# Mutating a nanobody against spectrin beta chain

The target is spectrin beta chain from Rhabditida, possibly a single domain of it.

Target sequence: MMRRWEDRWEYLQLTRSMRLGDTSDLFRFMIMVRDLLLWMNEVKREMTSQERPKDVSGVELLMNNHQSLKAEIDAREENFNACISLGRDLLNRKHYASSEIEKKLIKLTTERAEMMRRWEDRWEYLQLSEFLIIRNFERTTSQLTEWQ

Starting nanobody, numbered sequentially along the chain: DVQLVESGGGLVNPGGSLRLSCAASGRTFSEHAYGWFRQAPGKEREFVVAILRGGSTVDAVSLEGRFTISRDNAKNTVYLQINSLRPEDTAVYYCASGSPSQNVRRLLVGGADYWGQGTLVTVSS

The predicted pose of the binder on its target:
């Protein structure tokens, strides 16, 4: 048992007192974190599904879809900022659940960084795939023109 | 510096499968990109497949996905799985590595910093 009795007592006070203002902000924070984490898991899952492109049209479609996913990520930036700001505000008030709030903030920022790294890795893959497809096409075209 | 040693080449029947190994020496195995190339008699060395530092793989379009690269960081080894072998796959297969700072496109066109000695794969006809 690693937590102090005082930390457990603080948790119990939360469940009993139900102060409207403070518990409302905590509840809203926890919902925002849950929703962002669930959404980030869906985004990461979409980036795991791989179909090998065979031609320029195929790879460009995949690149367009990947850019649309980037736009979806960017559109959520305000949601992240609001969630982080609320969590930090709760920490500054020395909220009784500060340990749990801090854990959620770390999880949120860690998962966002991983999601962005996976987006960048897949983008590099798509660009290199396009490079190889175009290079193969140019070699084939060059071979056809050499026999004249 | 990285040293690469291929193994697993040999004589195989058409339609068979073969796995080549590339043992890599060096402190930064997981930070490198790795690729497989092949050179058939009388032909230029050609790109087969590569694994990027992030774990994604890219392959030559003409090989129709029959070649799969993987790596085992615990064994400092890169593998090439070759399926549905055809007589035209007969070649010397080379393992190649790009340092962390190398442009990956340069690796894919055969400009790798490090090369193995090659292992011969012969597919009987």
């Amino acid at each position: 048992m690693m937590r102090r009795w005082e930390d457990r007592w603080e948790y119990l006070q939360l469940t009993r007192s139900m102060r409207l203002g403070d518990t409302s902000d905590l509840f809203r924070f926890m919902i925002m974190v849950r929703d962002l984490l669930l959404w980030m898991n869906e985004v990461k899952r979409e980036m795991t599904s791989q179909e090998r492109p065979k031609d320029v049209s195929g790879v460009e479609l995949l690149m367009n879809n990947h850019q649309s996913l980037k736009a979806e990520i960017d559109a959520r930036e305000e949601n992240f900022n609001a969630c982080i700001s609320l969590g930090r505000d709760l920490l500054n008030r020395k909220h009784y659940a500060s340990s749990e709030i801090e854990k959620k903030l770390i999880k949120l920022t860690t998962e966002r960084a991983e999601m962005m790294r996976r987006w960048e890795d897949r983008w590099e893959y798509l660009q290199l795939s396009e490079f190889l497809i175009i290079r193969n096409f140019e070699r084939t075209t060059s071979q056809l023109t050499e026999w004249q | 510096d990285v040293q690469l040693v291929e193994s697993g080449g040999g004589l195989v029947n058409p339609g068979g499968s073969l796995r080549l190994s590339c043992a890599a020496s060096g402190r930064t195995f997981s930070e490198h990109a790795y690729g497989w190339f092949r050179q058939a008699p009388g032909k230029e060395r050609e790109f087969v497949v590569a694994i990027l530092r992030g774990g994604s793989t890219v392959d030559a379009v003409s090989l129709e996905g029959r070649f799969t690269i993987s790596r085992d960081n615990a064994k400092n080894t890169v593998y090439l799985q070759i399926n549905s072998l055809r007589p035209e796959d007969t070649a010397v297969y080379y393992c190649a590595s790009g340092s962390p700072s190398q442009n990956v496109r340069r690796l894919l066109v055969g400009g790798a910093d490090y090369w193995g000695q090659g292992t011969l794969v012969t597919v009987s006809s």

All structures and effects described here are predictions, and none comes from a measurement.

1. Here histidine in place of the binder's Leu52, in CDR2, is predicted to lower binding sharply. The leucine rests against the target's Glu124 and Leu128, whereas the mutant cannot be placed on the target with confidence. A polar, rigid ring is probably a poor substitute for an aliphatic side chain beside Leu128. The starting nanobody remains the best design so far.

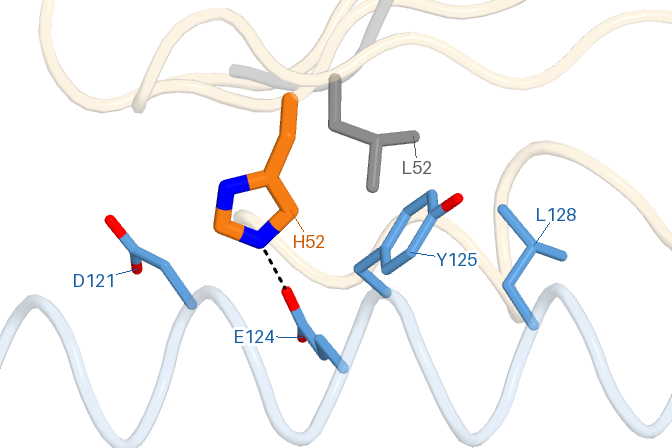
Histidine in place of Leu52 near the target's Asp121, Glu124, Tyr125 and Leu128, with the old side chain gray, the new one orange and target residues blue. Here and below, any dashes link polar atoms that lie close in one sampled model; the description keeps to bonds found in a majority of the models.

2. A binder with proline in place of Arg105, in CDR3, is predicted to be a weaker hit than the best design so far. The arginine lies against the target's Leu128 and Phe131, a reminder that a long charged side chain also offers surface for packing. The mutant yields no reliable complex, perhaps because proline lacks that reach and restricts the loop's backbone. Arg105 stays.

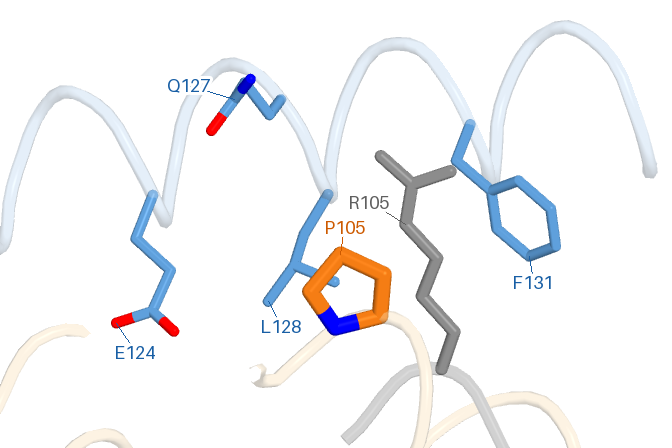
Proline in place of Arg105, with the target's Glu124, Gln127, Leu128 and Phe131.

3. With histidine in place of the binder's Ser56, in CDR2, the predicted call is much better binding. Serine reaches only the target's Tyr125, while histidine keeps that contact and extends to Asp121 and Arg122. A flat, polar ring plausibly suits this mix of aromatic and charged neighbors, covering more of the helix without being greasy. His56 is carried forward.

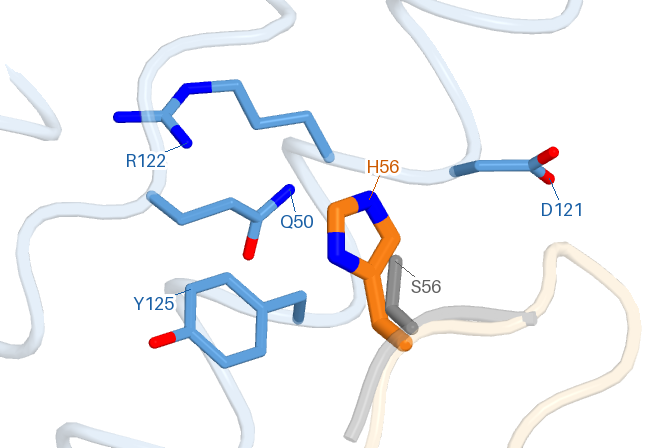
Histidine in place of Ser56, with the target's Gln50, Asp121, Arg122 and Tyr125.

4. Were the binder to take on arginine in place of Asp59, in CDR2, the expected result would be little change in binding. The aspartate forms a salt bridge with Arg52, in a loop of the target, and the mutation puts a like charge there instead. Meanwhile the binder's Thr57 gains hydrogen bonds to that same target arginine, including through the backbone, and its Val61 meets the target's Leu132. These gains may offset the lost bridge. The mutation is not kept.

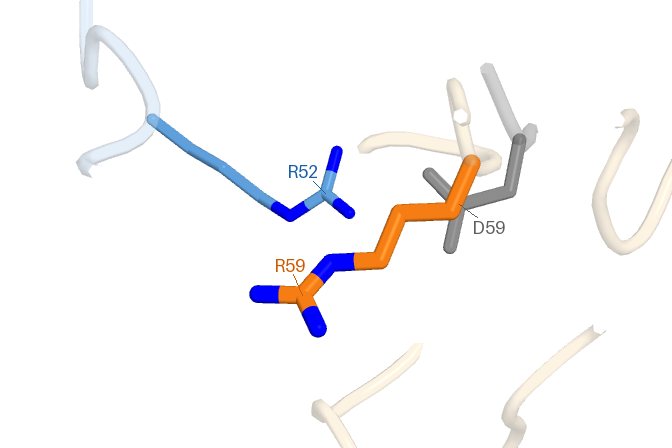
Arginine in place of Asp59, with the target's Arg52.

5. The mutant with serine in place of Gly54, in CDR2, outperforms the best design so far in predicted binding. Glycine only grazes the target's Asp121, whereas serine settles against it, although the binder's Leu52 gives up a contact with the target's Tyr125. A small hydroxyl-bearing side chain seems well suited to sit beside a carboxylate, though no hydrogen bond is seen. Ser54 joins His56 in the best design so far.

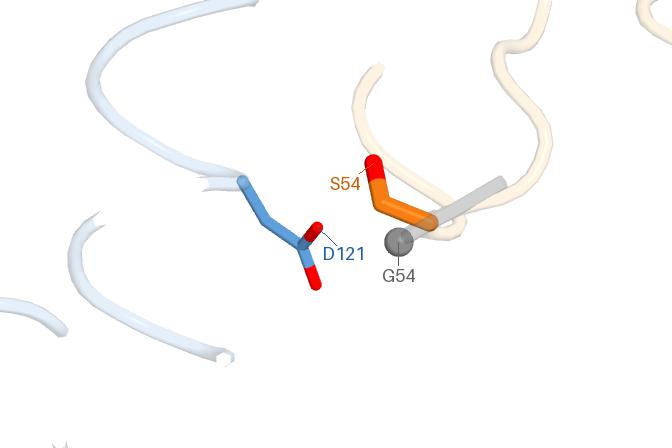
Serine in place of Gly54, with the target's Asp121.

6. In the presence of alanine in place of the binder's Ser54, modelled binding appears greatly diminished. Alanine still touches the target's Asp121. Elsewhere the binder's Leu52 regains the target's Tyr125 and Val61 reaches the target's Asn136, while Val109 loses the target's Arg135. These shifts do not readily explain so large a drop, but the comparison suggests that the serine hydroxyl matters. Ser54 stays.

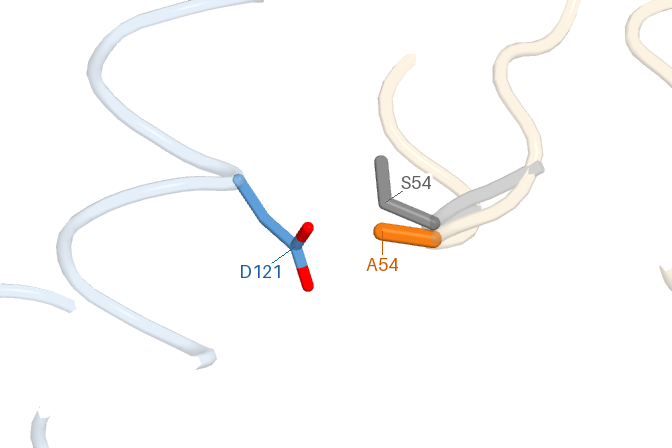
Alanine in place of Ser54, with the target's Asp121.

7. Here tyrosine in place of the binder's Val109, in CDR3, lowers predicted binding steeply. Valine contacts both Phe131 and Arg135 of the target, and tyrosine keeps only Phe131. The binder's Thr57 gains a hydrogen bond to the target's Arg52, and Val61 touches the target's Asn136, without rescuing the mutant. The large ring may be unable to fit in a way that also engages Arg135. Val109 is retained.

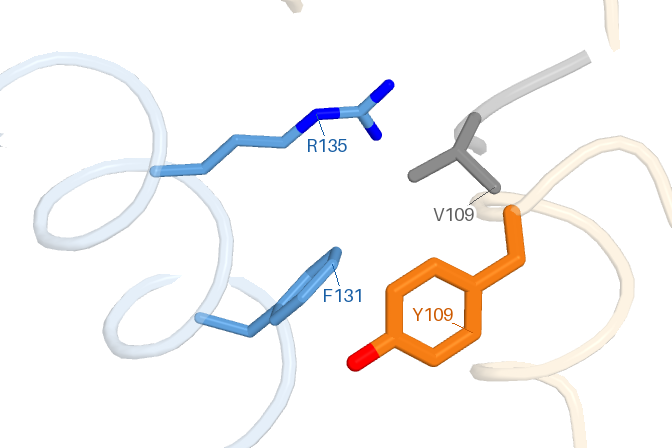
Tyrosine in place of Val109, with the target's Phe131 and Arg135.

8. A binder with proline in place of Val109 is computed to be a far weaker hit than the best design so far. Where valine lies against the target's Phe131 and Arg135, the mutant gives no trustworthy pose to inspect. Proline is close to valine in size, so the likelier problem is its constrained backbone and missing amide hydrogen, which could reshape CDR3. The mutation is dropped.

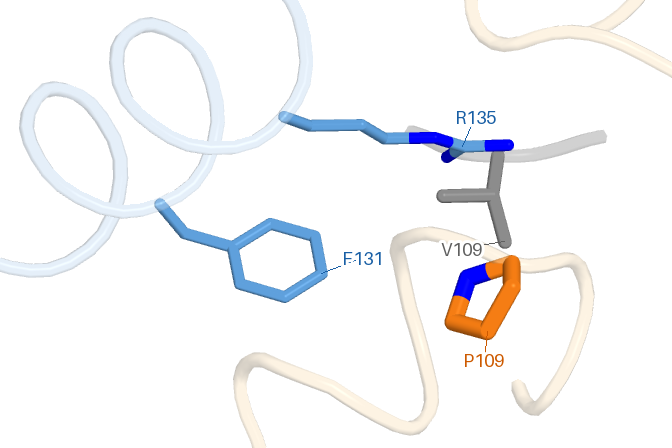
Proline in place of Val109, with the target's Phe131 and Arg135.

9. With methionine in place of Leu52, asparagine in place of Ser54 and alanine in place of Thr57, all in the binder's CDR2, the predicted call is much worse binding. Methionine keeps the target's Leu128 but loses Glu124. Asparagine stays against the target's Asp121 and adds a hydrogen bond to it, while alanine, like threonine, merely brushes the target's Tyr125. The binder's His56 also loses the target's Arg122. The lost packing may outweigh the new hydrogen bond, but no single mutation can be blamed, and none is kept.

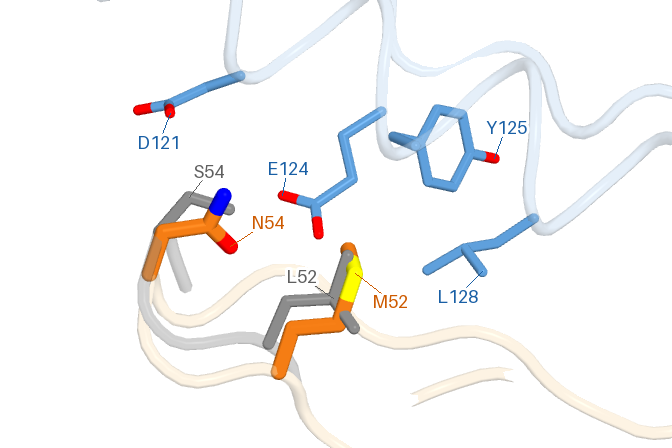
Methionine in place of Leu52 and asparagine in place of Ser54, with the target's Asp121, Glu124, Tyr125 and Leu128.

10. Were the binder to take on phenylalanine in place of Leu52, aspartate in place of Arg105 and threonine in place of Val109, the predicted result would be a heavy loss of binding. In the best design so far, Leu52 meets the target's Glu124 and Leu128, Arg105 meets its Phe131, and Val109 its Phe131 and Arg135. The mutant has no dependable bound arrangement. Extra bulk in CDR2 or a short acid replacing the long arginine could contribute, but the effects cannot be separated. All three mutations are discarded.

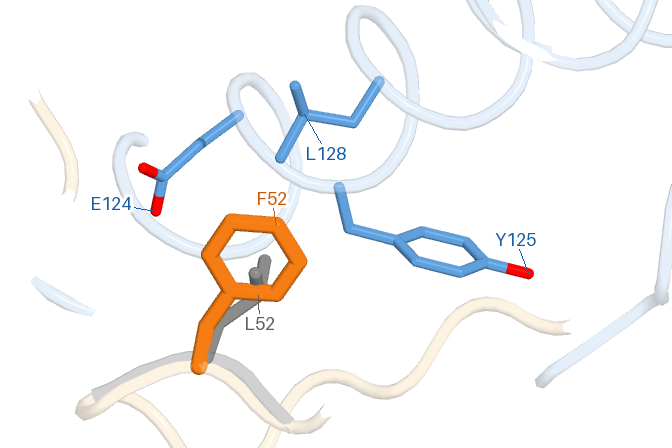
Phenylalanine in place of Leu52, laid onto the earlier design's pose, with the target's Glu124, Tyr125 and Leu128.

11. The mutant with serine in place of His56, glycine in place of Arg105 and glycine in place of Val109 badly underperforms the best design so far in predicted binding. It removes the ring that covers the target's Asp121, Arg122 and Tyr125, along with CDR3 side chains that lie on the target's Phe131, and its placement becomes uncertain. Serine has already fared much worse than histidine at binder position 56, and the glycines may add lost packing and a floppier loop. Nothing is carried forward.

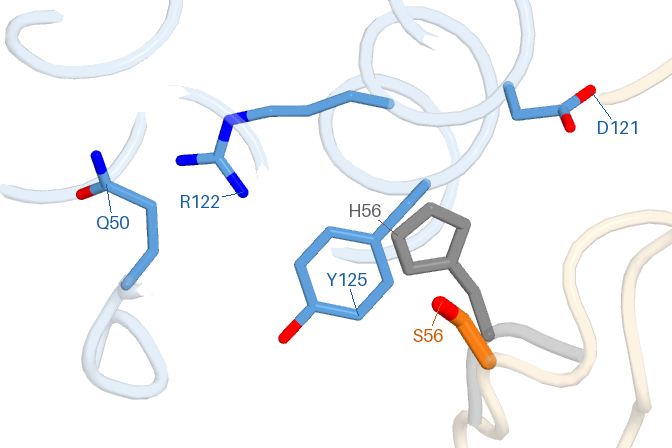
Serine in place of His56, with the target's Gln50, Asp121, Arg122 and Tyr125.

12. In the presence of leucine in place of the binder's Val109, predicted binding appears essentially unaffected. Leucine preserves valine's contacts with the target's Phe131 and Arg135, and the binder's Val61 picks up the target's Asn136. The site seems to accept a slightly longer side chain that still engages both partners, without rewarding the added hydrophobic bulk. The best design so far keeps valine.

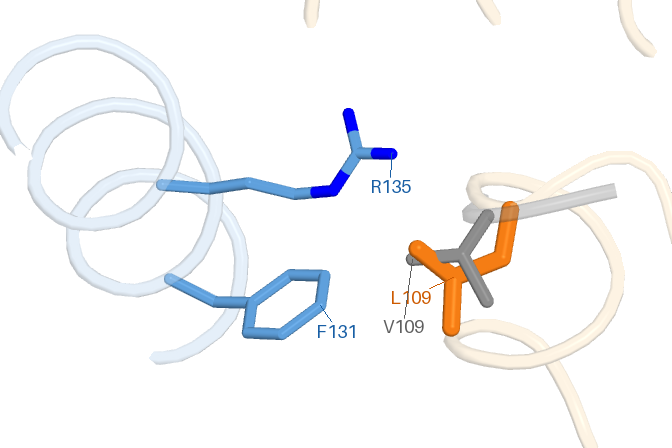
Leucine in place of Val109, with the target's Phe131 and Arg135.

13. Here isoleucine in place of His56, glycine in place of Asp59 and phenylalanine in place of Val104 together lower the binder's predicted affinity sharply. Beforehand, His56 covers the target's Asp121, Arg122 and Tyr125, Asp59 pairs with the target's Arg52, and Val104 in CDR3 rests on the target's Leu128. Afterward, no convincing complex emerges. Losing the histidine ring is a plausible cause, as is crowding by phenylalanine, but neither is isolated. The mutations are set aside.

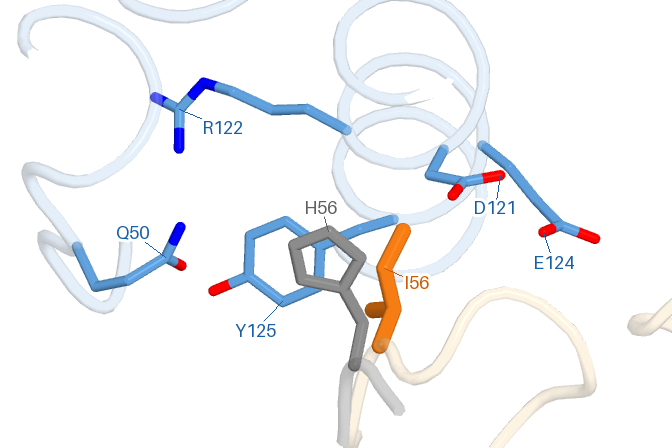
Isoleucine in place of His56, laid onto the earlier design's pose, with the target's Gln50, Asp121, Arg122, Glu124 and Tyr125.

14. A binder with arginine in place of Ser54 is predicted to be a much weaker hit than the best design so far. Arginine turns simple packing on the target's Asp121 into a salt bridge, and the binder's Val58 gains the target's Leu128. However, the binder's His56 comes away from the target's Arg122 and Tyr125. Accommodating the long side chain apparently displaces the histidine, costing more than the charge pair returns. Ser54 stays.

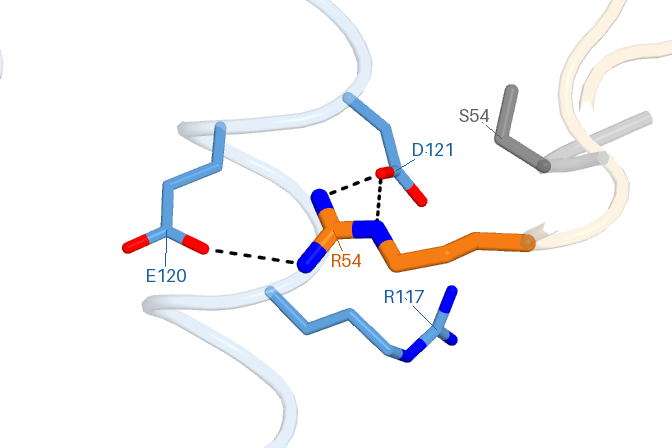
Arginine in place of Ser54, with the target's Arg117, Glu120 and Asp121.

15. With tryptophan in place of Thr57, asparagine in place of Val104 and aspartate in place of Val109 in the binder, the predicted call is better binding. Threonine hardly reaches the target's Tyr125, whereas tryptophan lies against the target's Arg52 and makes a backbone hydrogen bond to it. Asparagine keeps valine's contact with the target's Leu128 and adds a hydrogen bond to Glu124. Aspartate stays on the target's Phe131 and converts packing on Arg135 into a salt bridge. The binder's Val58 and Val61 also gain the target's Leu128 and Asn136, respectively. Adding polar interactions while preserving packing probably explains the gain, though no mutation can be credited alone. All three are carried forward.

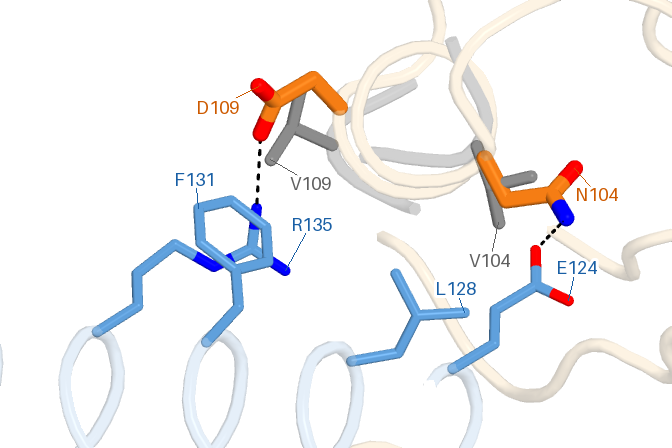
Aspartate in place of Val109 and asparagine in place of Val104, with the target's Glu124, Leu128, Phe131 and Arg135.

The best design overall carries Ser54, His56, Trp57, Asn104 and Asp109. It has a confidently modelled interface and is predicted to bind far better than the starting nanobody.

Final sequence: DVQLVESGGGLVNPGGSLRLSCAASGRTFSEHAYGWFRQAPGKEREFVVAILRSGHWVDAVSLEGRFTISRDNAKNTVYLQINSLRPEDTAVYYCASGSPSQNNRRLLDGGADYWGQGTLVTVSS

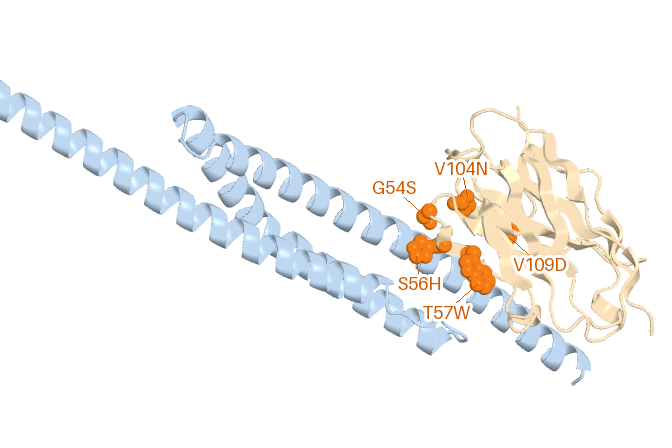
The whole final complex, with the target pale blue, the binder pale orange and the side chains that differ from the start as orange spheres.

The predictions favor a binder that covers the target's helical face from Asp121 to Asn136. Its hydrophobic middle, formed by Tyr125, Leu128, Phe131, Leu132 and Ile133, is met by the nonpolar side chains of the binder's Phe47, Leu52, Val58, Val61 and Leu108, and by the long Arg105. At the end near the target's Asp121, the clearest preferences are a small hydroxyl-bearing serine at binder position 54 and a histidine ring at 56.

Around the edges, the predictions favor, as a set, tryptophan at binder position 57 against the target's Arg52, asparagine at 104 beside its Glu124, and aspartate at 109 opposite its Arg135. Valine and leucine perform alike at 109, and the salt bridge from binder position 59 appears replaceable. The changes they disfavor are histidine at 52, alanine or arginine at 54, proline at 105 or 109, and tyrosine at 109. A new hydrogen bond or salt bridge looks most useful when the packing around it survives.